A proline lodged within a helix is the most distinctive residue of this site on paraquat-inducible protein B from Methylobacter tundripaludum. Around it lies a largely helical surface mixing methionines and leucines with polar side chains.

Target sequence: MPIDPKLAQSIDQVLKYLPDVIFDIQNRKDYAKNPAFAADISRLNDFKQQLMIVKDGPMPSSSTLAGIQGAVTNTILPMIESLISANLVMANMGQLNTNRTIEPKDAIDQNVKLTSLQNALQGMLPYLPKAERKRIPPRVVGGKLLFKH

Starting binder, 87 residues: SEEERAANAARRERIRERSRAIFAELLRIVRGNSGSRRARVRSVVDEASEEFERYLEQARRLGEPPPFLSVLESNVARFAFIADVAR

A model of the two together, with the target as the first chain:
Amino acid sequence: MPIDPKLAQSIDQVLKYLPDVIFDIQNRKDYAKNPAFAADISRLNDFKQQLMIVKDGPMPSSSTLAGIQGAVTNTILPMIESLISANLVMANMGQLNTNRTIEPKDAIDQNVKLTSLQNALQGMLPYLPKAERKRIPPRVVGGKLLFKH
Amino acid sequence: SEEERAANAARRERIRERSRAIFAELLRIVRGNSGSRRARVRSVVDEASEEFERYLEQARRLGEPPPFLSVLESNVARFAFIADVAR
Repeated sequence: MPIDPKLAQSIDQVLKYLPDVIFDIQNRKDYAKNPAFAADISRLNDFKQQLMIVKDGPMPSSSTLAGIQGAVTNTILPMIESLISANLVMANMGQLNTNRTIEPKDAIDQNVKLTSLQNALQGMLPYLPKAERKRIPPRVVGGKLLFKH
Repeated sequence: SEEERAANAARRERIRERSRAIFAELLRIVRGNSGSRRARVRSVVDEASEEFERYLEQARRLGEPPPFLSVLESNVARFAFIADVAR
């Protein structure tokens, strides 16, 4: 059974931008100089695969969807945010030494794509349950809702 | 425990806020008109690298989940890269 159509649509938006972002990072002239880029690629590819499994597979559990929410908020969005910021810093410094970093135009162009991916990821969050510490499911007995905190 | 999980989440958020503050400071420096921009950037990222390496060591000791360790490793690597560019 497929997931919520709105979640599926939001996953499609994320998957629209992921390959372009991955390609741009891999083709940076400074790619080989800092292993952080290889780690970024690894994390983005792992996340892409996870999204494809959720979209194309049987109905995922609430726990699986919460795991995706946790990955977005705790790993992928912070990673993208730090790269956008680093690109801005280096583009402003790159006017002084372009041979050691990304050129300003390439940083701007890459940040447009990173921002699009960032927006797509943020747009997916409303359709995901929050990452949860395992909770005892509510029980209803005689109309009363029973929880343990 | 629930109290322990809440404390860990708050600590992770404070670290993310700290990363944002460092990048905001770096951006202010590189957009400024000072003739010492390279040296100031280098100073900020050297301190940031030490700070985030301590966060990474602590996170490993506490058994923090791999997704958070990845964020810390990325920050350390980005600071090191900016330091190299600033030379």

All structures and binding effects here are computed, not measured. Mutations are always in the binder, and each variant is built on the incumbent, the best design so far.

Initially, the binder's first helix lays Phe23, Leu26, Leu27 and Val30 along the target from Ser82 to Met93. Its second helix reaches target Met93 and Leu96, and its third carries Arg78 and Phe81.

Against the starting design, Arg5 to His, Arg31 to Asp, Ala77 to Lys and Arg78 to Met likely lose heavily on binding. Arg78 forms a salt bridge with target Asp40 and a hydrogen bond with Ser82. Methionine gives up both, packing against target Tyr31, Phe37, Leu83 and Ala86, while Lys77 trades a backbone hydrogen bond for packing. The lost polar pairings are a plausible cause.

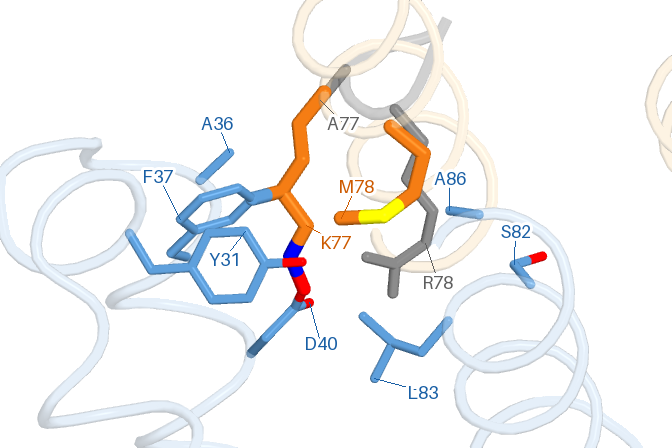
Arg78 to Met and Ala77 to Lys near target Phe37, Asp40 and Ser82, with old side chains gray, new ones orange and target residues blue. Here and below, any dashes link polar atoms that lie close in one sampled model; only those that persist from model to model count as bonds in the text.

With Glu2 to Asp, Leu27 to Ile, Asp84 to Leu and Arg87 to Val, binding probably deteriorates sharply. No reliable pose emerges. Only Leu27 has substantial contacts beforehand, with target Leu88 and Val89, but the cause remains uncertain.

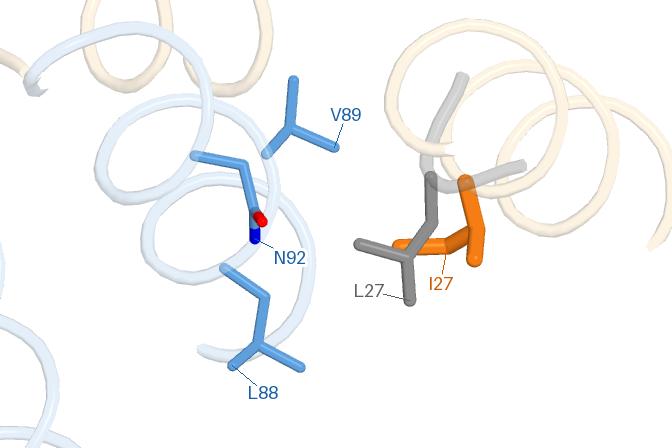
Leu27 to Ile, laid onto the earlier pose, beside target Leu88, Val89 and Asn92.

With Arg37 to Asp and Val71 to Asp, the predicted grip is about as tight as before. The short carboxylates only graze target Leu96 and Pro78, where their predecessors pack, so those contacts appear dispensable here.

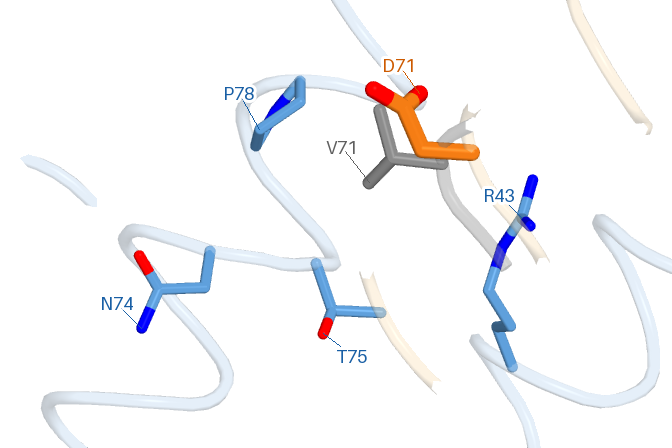
Val71 to Asp near target Thr75 and Pro78.

If Arg78 to Ser and Ile82 to Met were made, binding would probably be compromised. Serine hydrogen-bonds to target Asn34 but cannot replace the salt bridge to Asp40. Met82 lies on target Ala86 and Met90 instead of Val89, so either mutation could contribute.

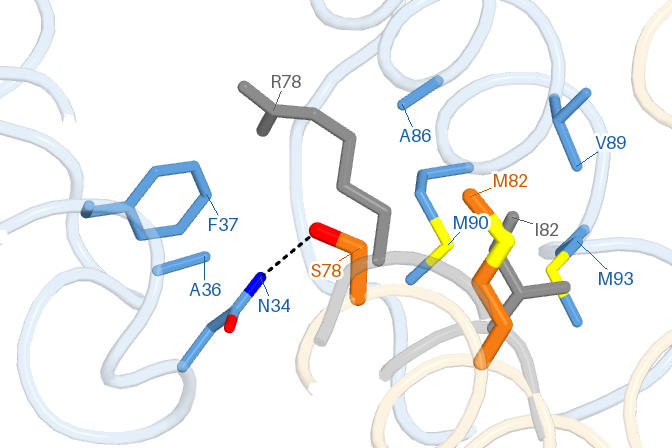
Arg78 to Ser and Ile82 to Met among target Asn34, Ala86, Val89 and Met90.

Put simply, Leu27 to Tyr, Val30 to Gln, Arg38 to Tyr and Arg87 to Leu are predicted to make the binder stick much less tightly. Tyr27 keeps target Leu88 but loses Val89, and Gln30 loses target Met93. Larger, more polar side chains may fit this hydrophobic stretch poorly.

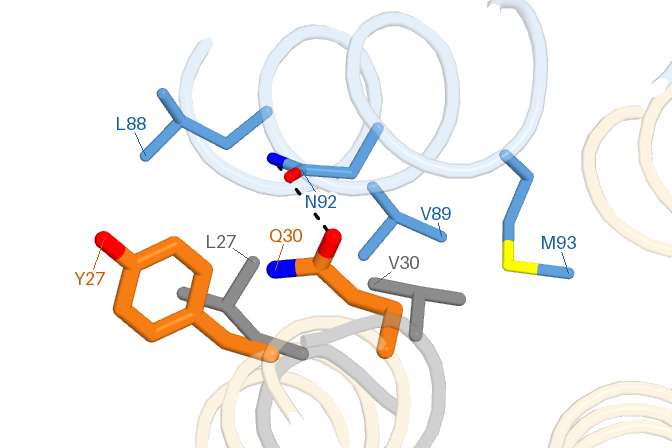
Val30 to Gln and Leu27 to Tyr beside target Leu88, Val89, Asn92 and Met93.

Against the incumbent, Val30 to Ala with Val85 to Ala likely wins on binding. Ala30 retains only target Asn92, while Ala85 moves from target Met93 and Thr101 to Met90 and Asn97. Binder Glu73 also gains a salt bridge with target Arg43. Smaller side chains may let the helices settle differently. Both mutations are carried forward.

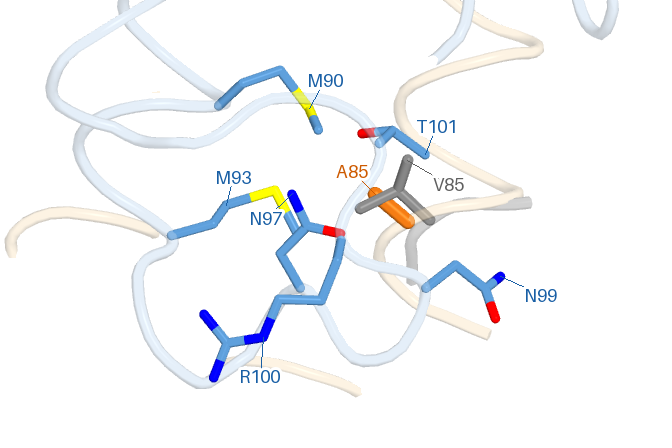
Val85 to Ala among target Met90, Met93, Asn97 and Thr101.

For Phe23 to Ser with Arg38 to Asn, binding probably deteriorates greatly. The phenylalanine ring covers target Ser82, Ser85 and Ala86, whereas serine merely brushes Ser85. Asn38 also forfeits arginine's hydrogen bond to the target Leu96 backbone, so two contacts are weakened at once.

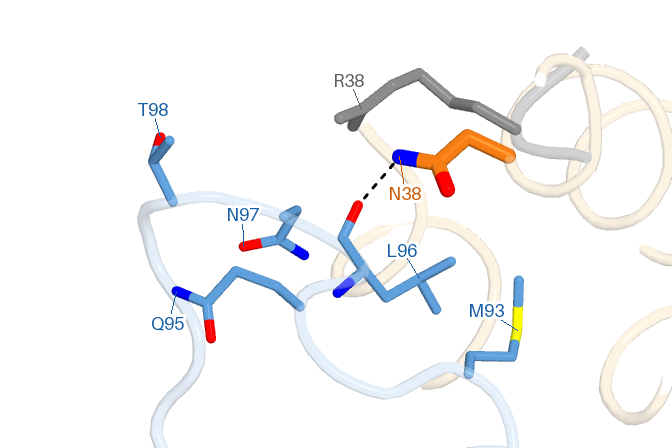
Arg38 to Asn near target Met93, Leu96 and Asn97.

With Ser70 to Gly and Arg78 to Asp, the modelled grip is far looser. The pose changes: Gly70 loses serine's hydrogen bond to target Arg43, and Asp78 ends up by target Met90 and Thr101. A negative charge would be expected to repel target Asp40, the arginine's partner.

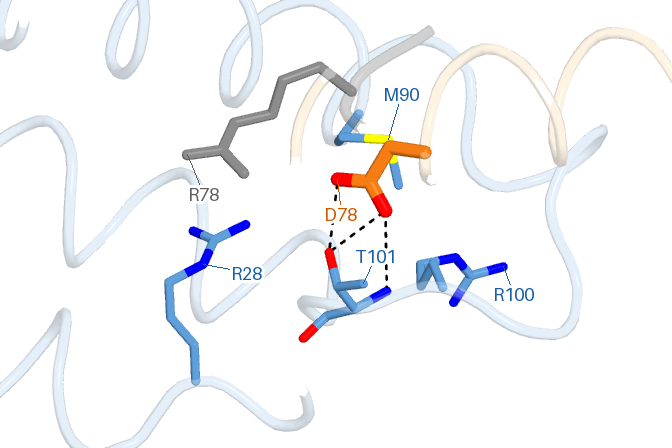
Arg78 to Asp near target Met90 and Thr101, with the old binder laid onto the new pose.

If Ser1 to Asp, Leu26 to Phe, Arg37 to Lys and Ala77 to Asp were made, binding would probably be little affected. Although the pose shifts, Phe26 still meets target Val89, Lys37 still meets Leu96, and Asp77 keeps the backbone hydrogen bond to Asn34. Preserving these contacts may be enough. The incumbent stays.

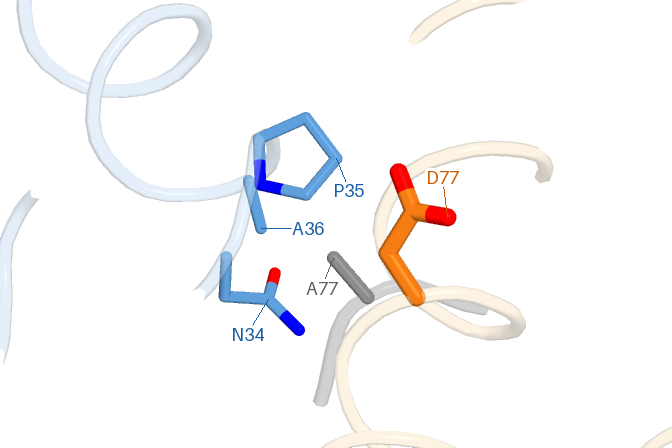
Ala77 to Asp beside target Asn34, Pro35 and Ala36.

Put simply, Ser19 to Arg, Ala30 to Val, Val71 to Leu and Ser74 to Thr are predicted to make the binder stick more tightly. Where serine makes only glancing contacts, Thr74 packs against target Ala36 and hydrogen-bonds to Arg43, uses that suit its methyl and hydroxyl groups. Leu71 reaches target Met79 instead of Pro78, and Val30 recovers target Val89. Arg19 makes little contact, but binder Arg16 gains a salt bridge to target Glu81. The credit cannot be divided, and all four enter the incumbent.

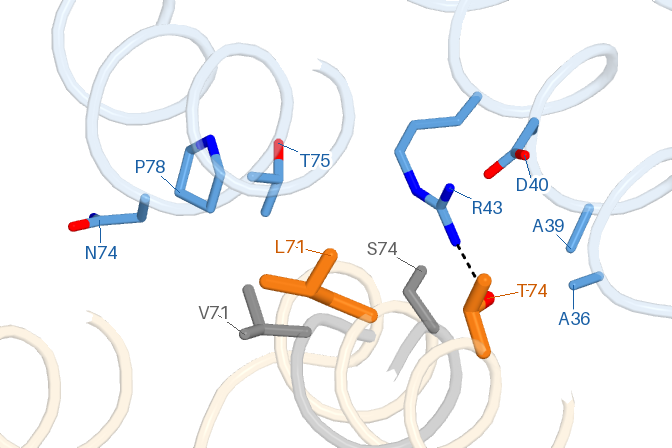
Ser74 to Thr and Val71 to Leu near target Ala36, Arg43 and Pro78.

Against this incumbent, Val30 to Thr with Leu71 to Gly likely loses by a wide margin. Thr30 hydrogen-bonds to target Asn92 but leaves Val89. Gly71 abandons target Met79, and nearby Thr74 loses its hold on target Ala36 and Arg43. Since aspartate is tolerated at position 71 earlier, glycine's flexibility within a helix may matter beyond the missing packing.

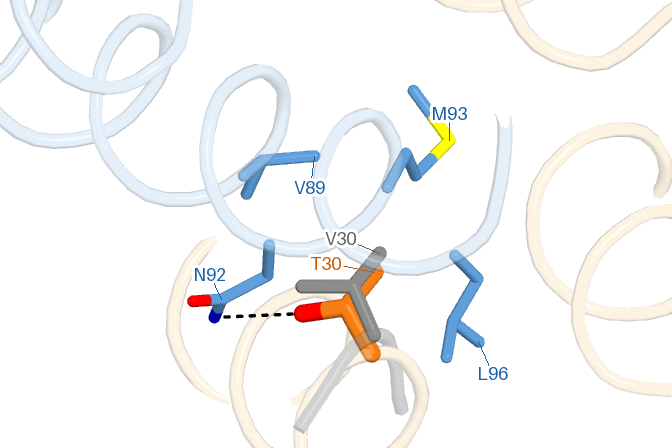
Val30 to Thr beside target Val89, Asn92 and Met93.

With Arg19 to Val, Arg31 to Gln, Thr74 to Ser and Ala77 to Thr, binding probably deteriorates. Ser74 keeps the hydrogen bond to target Arg43 but loses Ala36, which Thr77 now touches along with Pro35. The missing methyl may matter, though it is not tested alone.

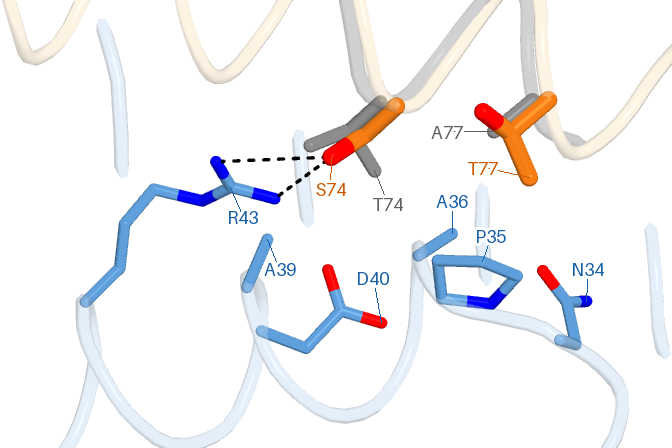
Thr74 to Ser and Ala77 to Thr near target Pro35, Ala36 and Arg43.

With Tyr55 to Ala and Glu64 to Asp, the predicted grip is much looser. Neither position holds the target before or after, so direct contacts offer no explanation. Removing a large ring from the second helix may disturb the binder's own fold.

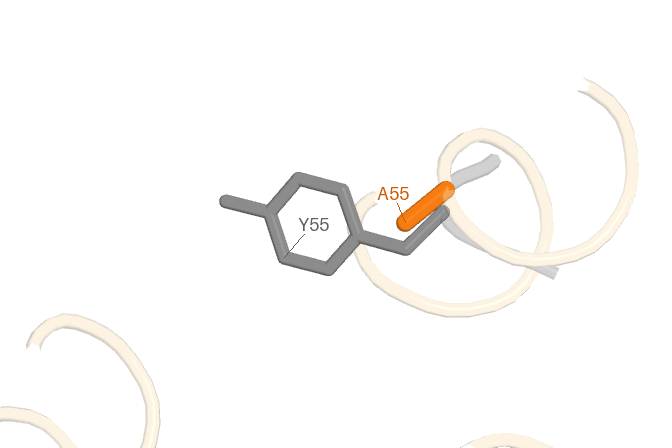
Tyr55 to Ala, with no target residue close enough to draw.

If Val30 to Ala, Glu47 to Asp, Leu71 to Val and Ala85 to Val were made, binding would probably be compromised. Ala30 loses target Val89, and Val71 exchanges target Met79 for Thr75. Val85 gives up alanine's packing on target Met90 and its backbone hydrogen bond to Asn97, suggesting that a small side chain fits better there.

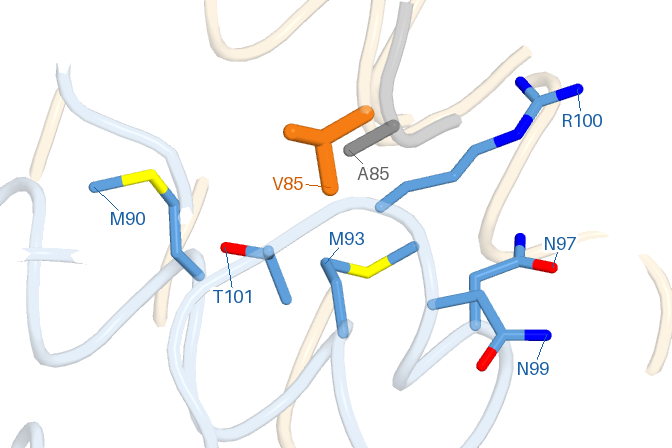
Ala85 to Val near target Met90, Asn97 and Thr101.

Put simply, Glu3 to Thr, Arg16 to Leu, Arg31 to Gln and Phe81 to Thr should leave predicted binding about as it was. Leu16 still rests on target Pro78, and binder Arg19 takes over the salt bridge to Glu81. Of the ring's contacts with target Asp30, Lys33, Asn34 and Met90, Thr81 keeps only Asp30, so the ring appears replaceable in this combination.

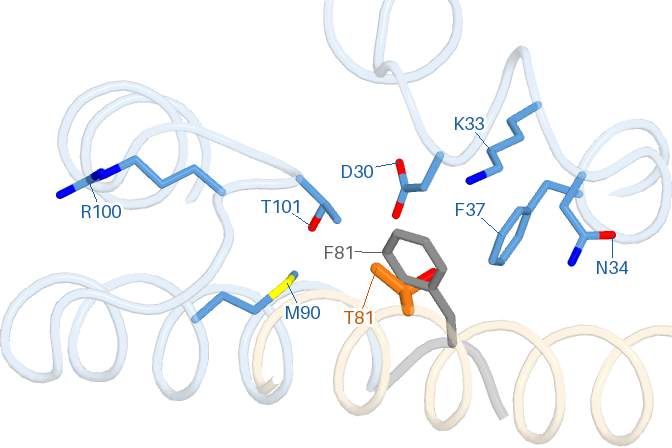
Phe81 to Thr near target Asp30, Lys33, Asn34 and Met90.

Against the incumbent, Glu2 to Asp, Leu26 to Ile, Arg38 to Tyr and Phe81 to Met likely lose on binding. Ile26 keeps target Val89, Met81 keeps Asp30 and Met90, and Tyr38 shifts its hydrogen bond from the target Leu96 backbone to that of Gly94. Binder Phe23 also slips off target Ser82. No single change clearly explains the loss.

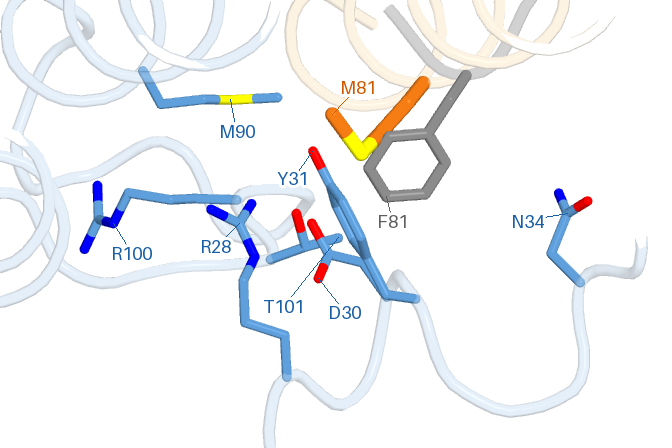
Phe81 to Met near target Asp30, Asn34 and Met90.

For Arg31 to Gln with Ala39 to Glu, binding probably persists essentially unchanged. Both side chains at position 31 only skim target Asn92, and position 39 makes no lasting contact.

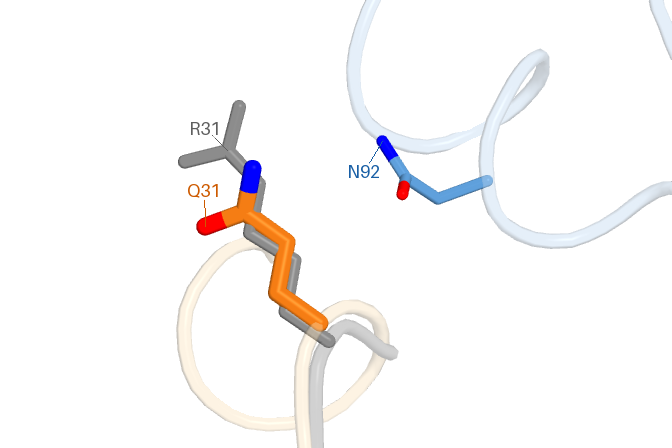
Arg31 to Gln beside target Asn92.

With Glu2 to Tyr and Arg38 to Phe, the modelled grip is no appreciably tighter or looser. Tyr2 finds target Arg133 and Ile136, outside the main site. Phe38 replaces the backbone hydrogen bond with packing on target Met93, Leu96 and Asn97. The added contacts bring no evident net gain.

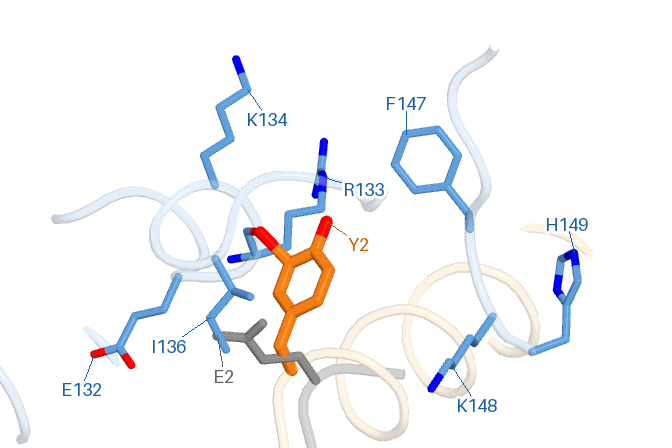
Glu2 to Tyr near target Arg133 and Ile136.

The best design therefore differs from the start by Ser19 to Arg, Val71 to Leu, Ser74 to Thr and Val85 to Ala. It is predicted to bind far better, with a confidently modelled interface.

Final sequence: SEEERAANAARRERIRERRRAIFAELLRIVRGNSGSRRARVRSVVDEASEEFERYLEQARRLGEPPPFLSLLETNVARFAFIADAAR

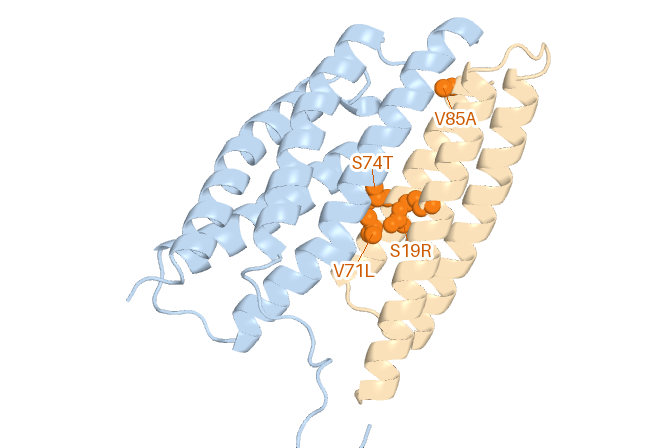
The final complex, with the target pale blue, the binder pale orange and side chains that differ from the start as orange spheres.

The predictions favor a hydrophobic face on the binder's first helix, with Phe23 over target Ser82 to Ala86 and Leu26, Leu27 and Val30 around target Val89, flanked by arginines that pair with target Glu81. On the third helix they favor Arg78 opposite target Asp40, hydroxyl groups at positions 70 and 74 for target Arg43, leucine at 71 against target Met79, and a small alanine at 85 beside target Met90. Binder positions 31, 37 and 39 appear tolerant.

Because mutations come in groups, the cautions are inferences. The predictions argue against replacing Arg78, shrinking Phe23, placing polar side chains at position 30, putting glycine in the third helix, or stripping away Tyr55, which may support the binder without touching the target.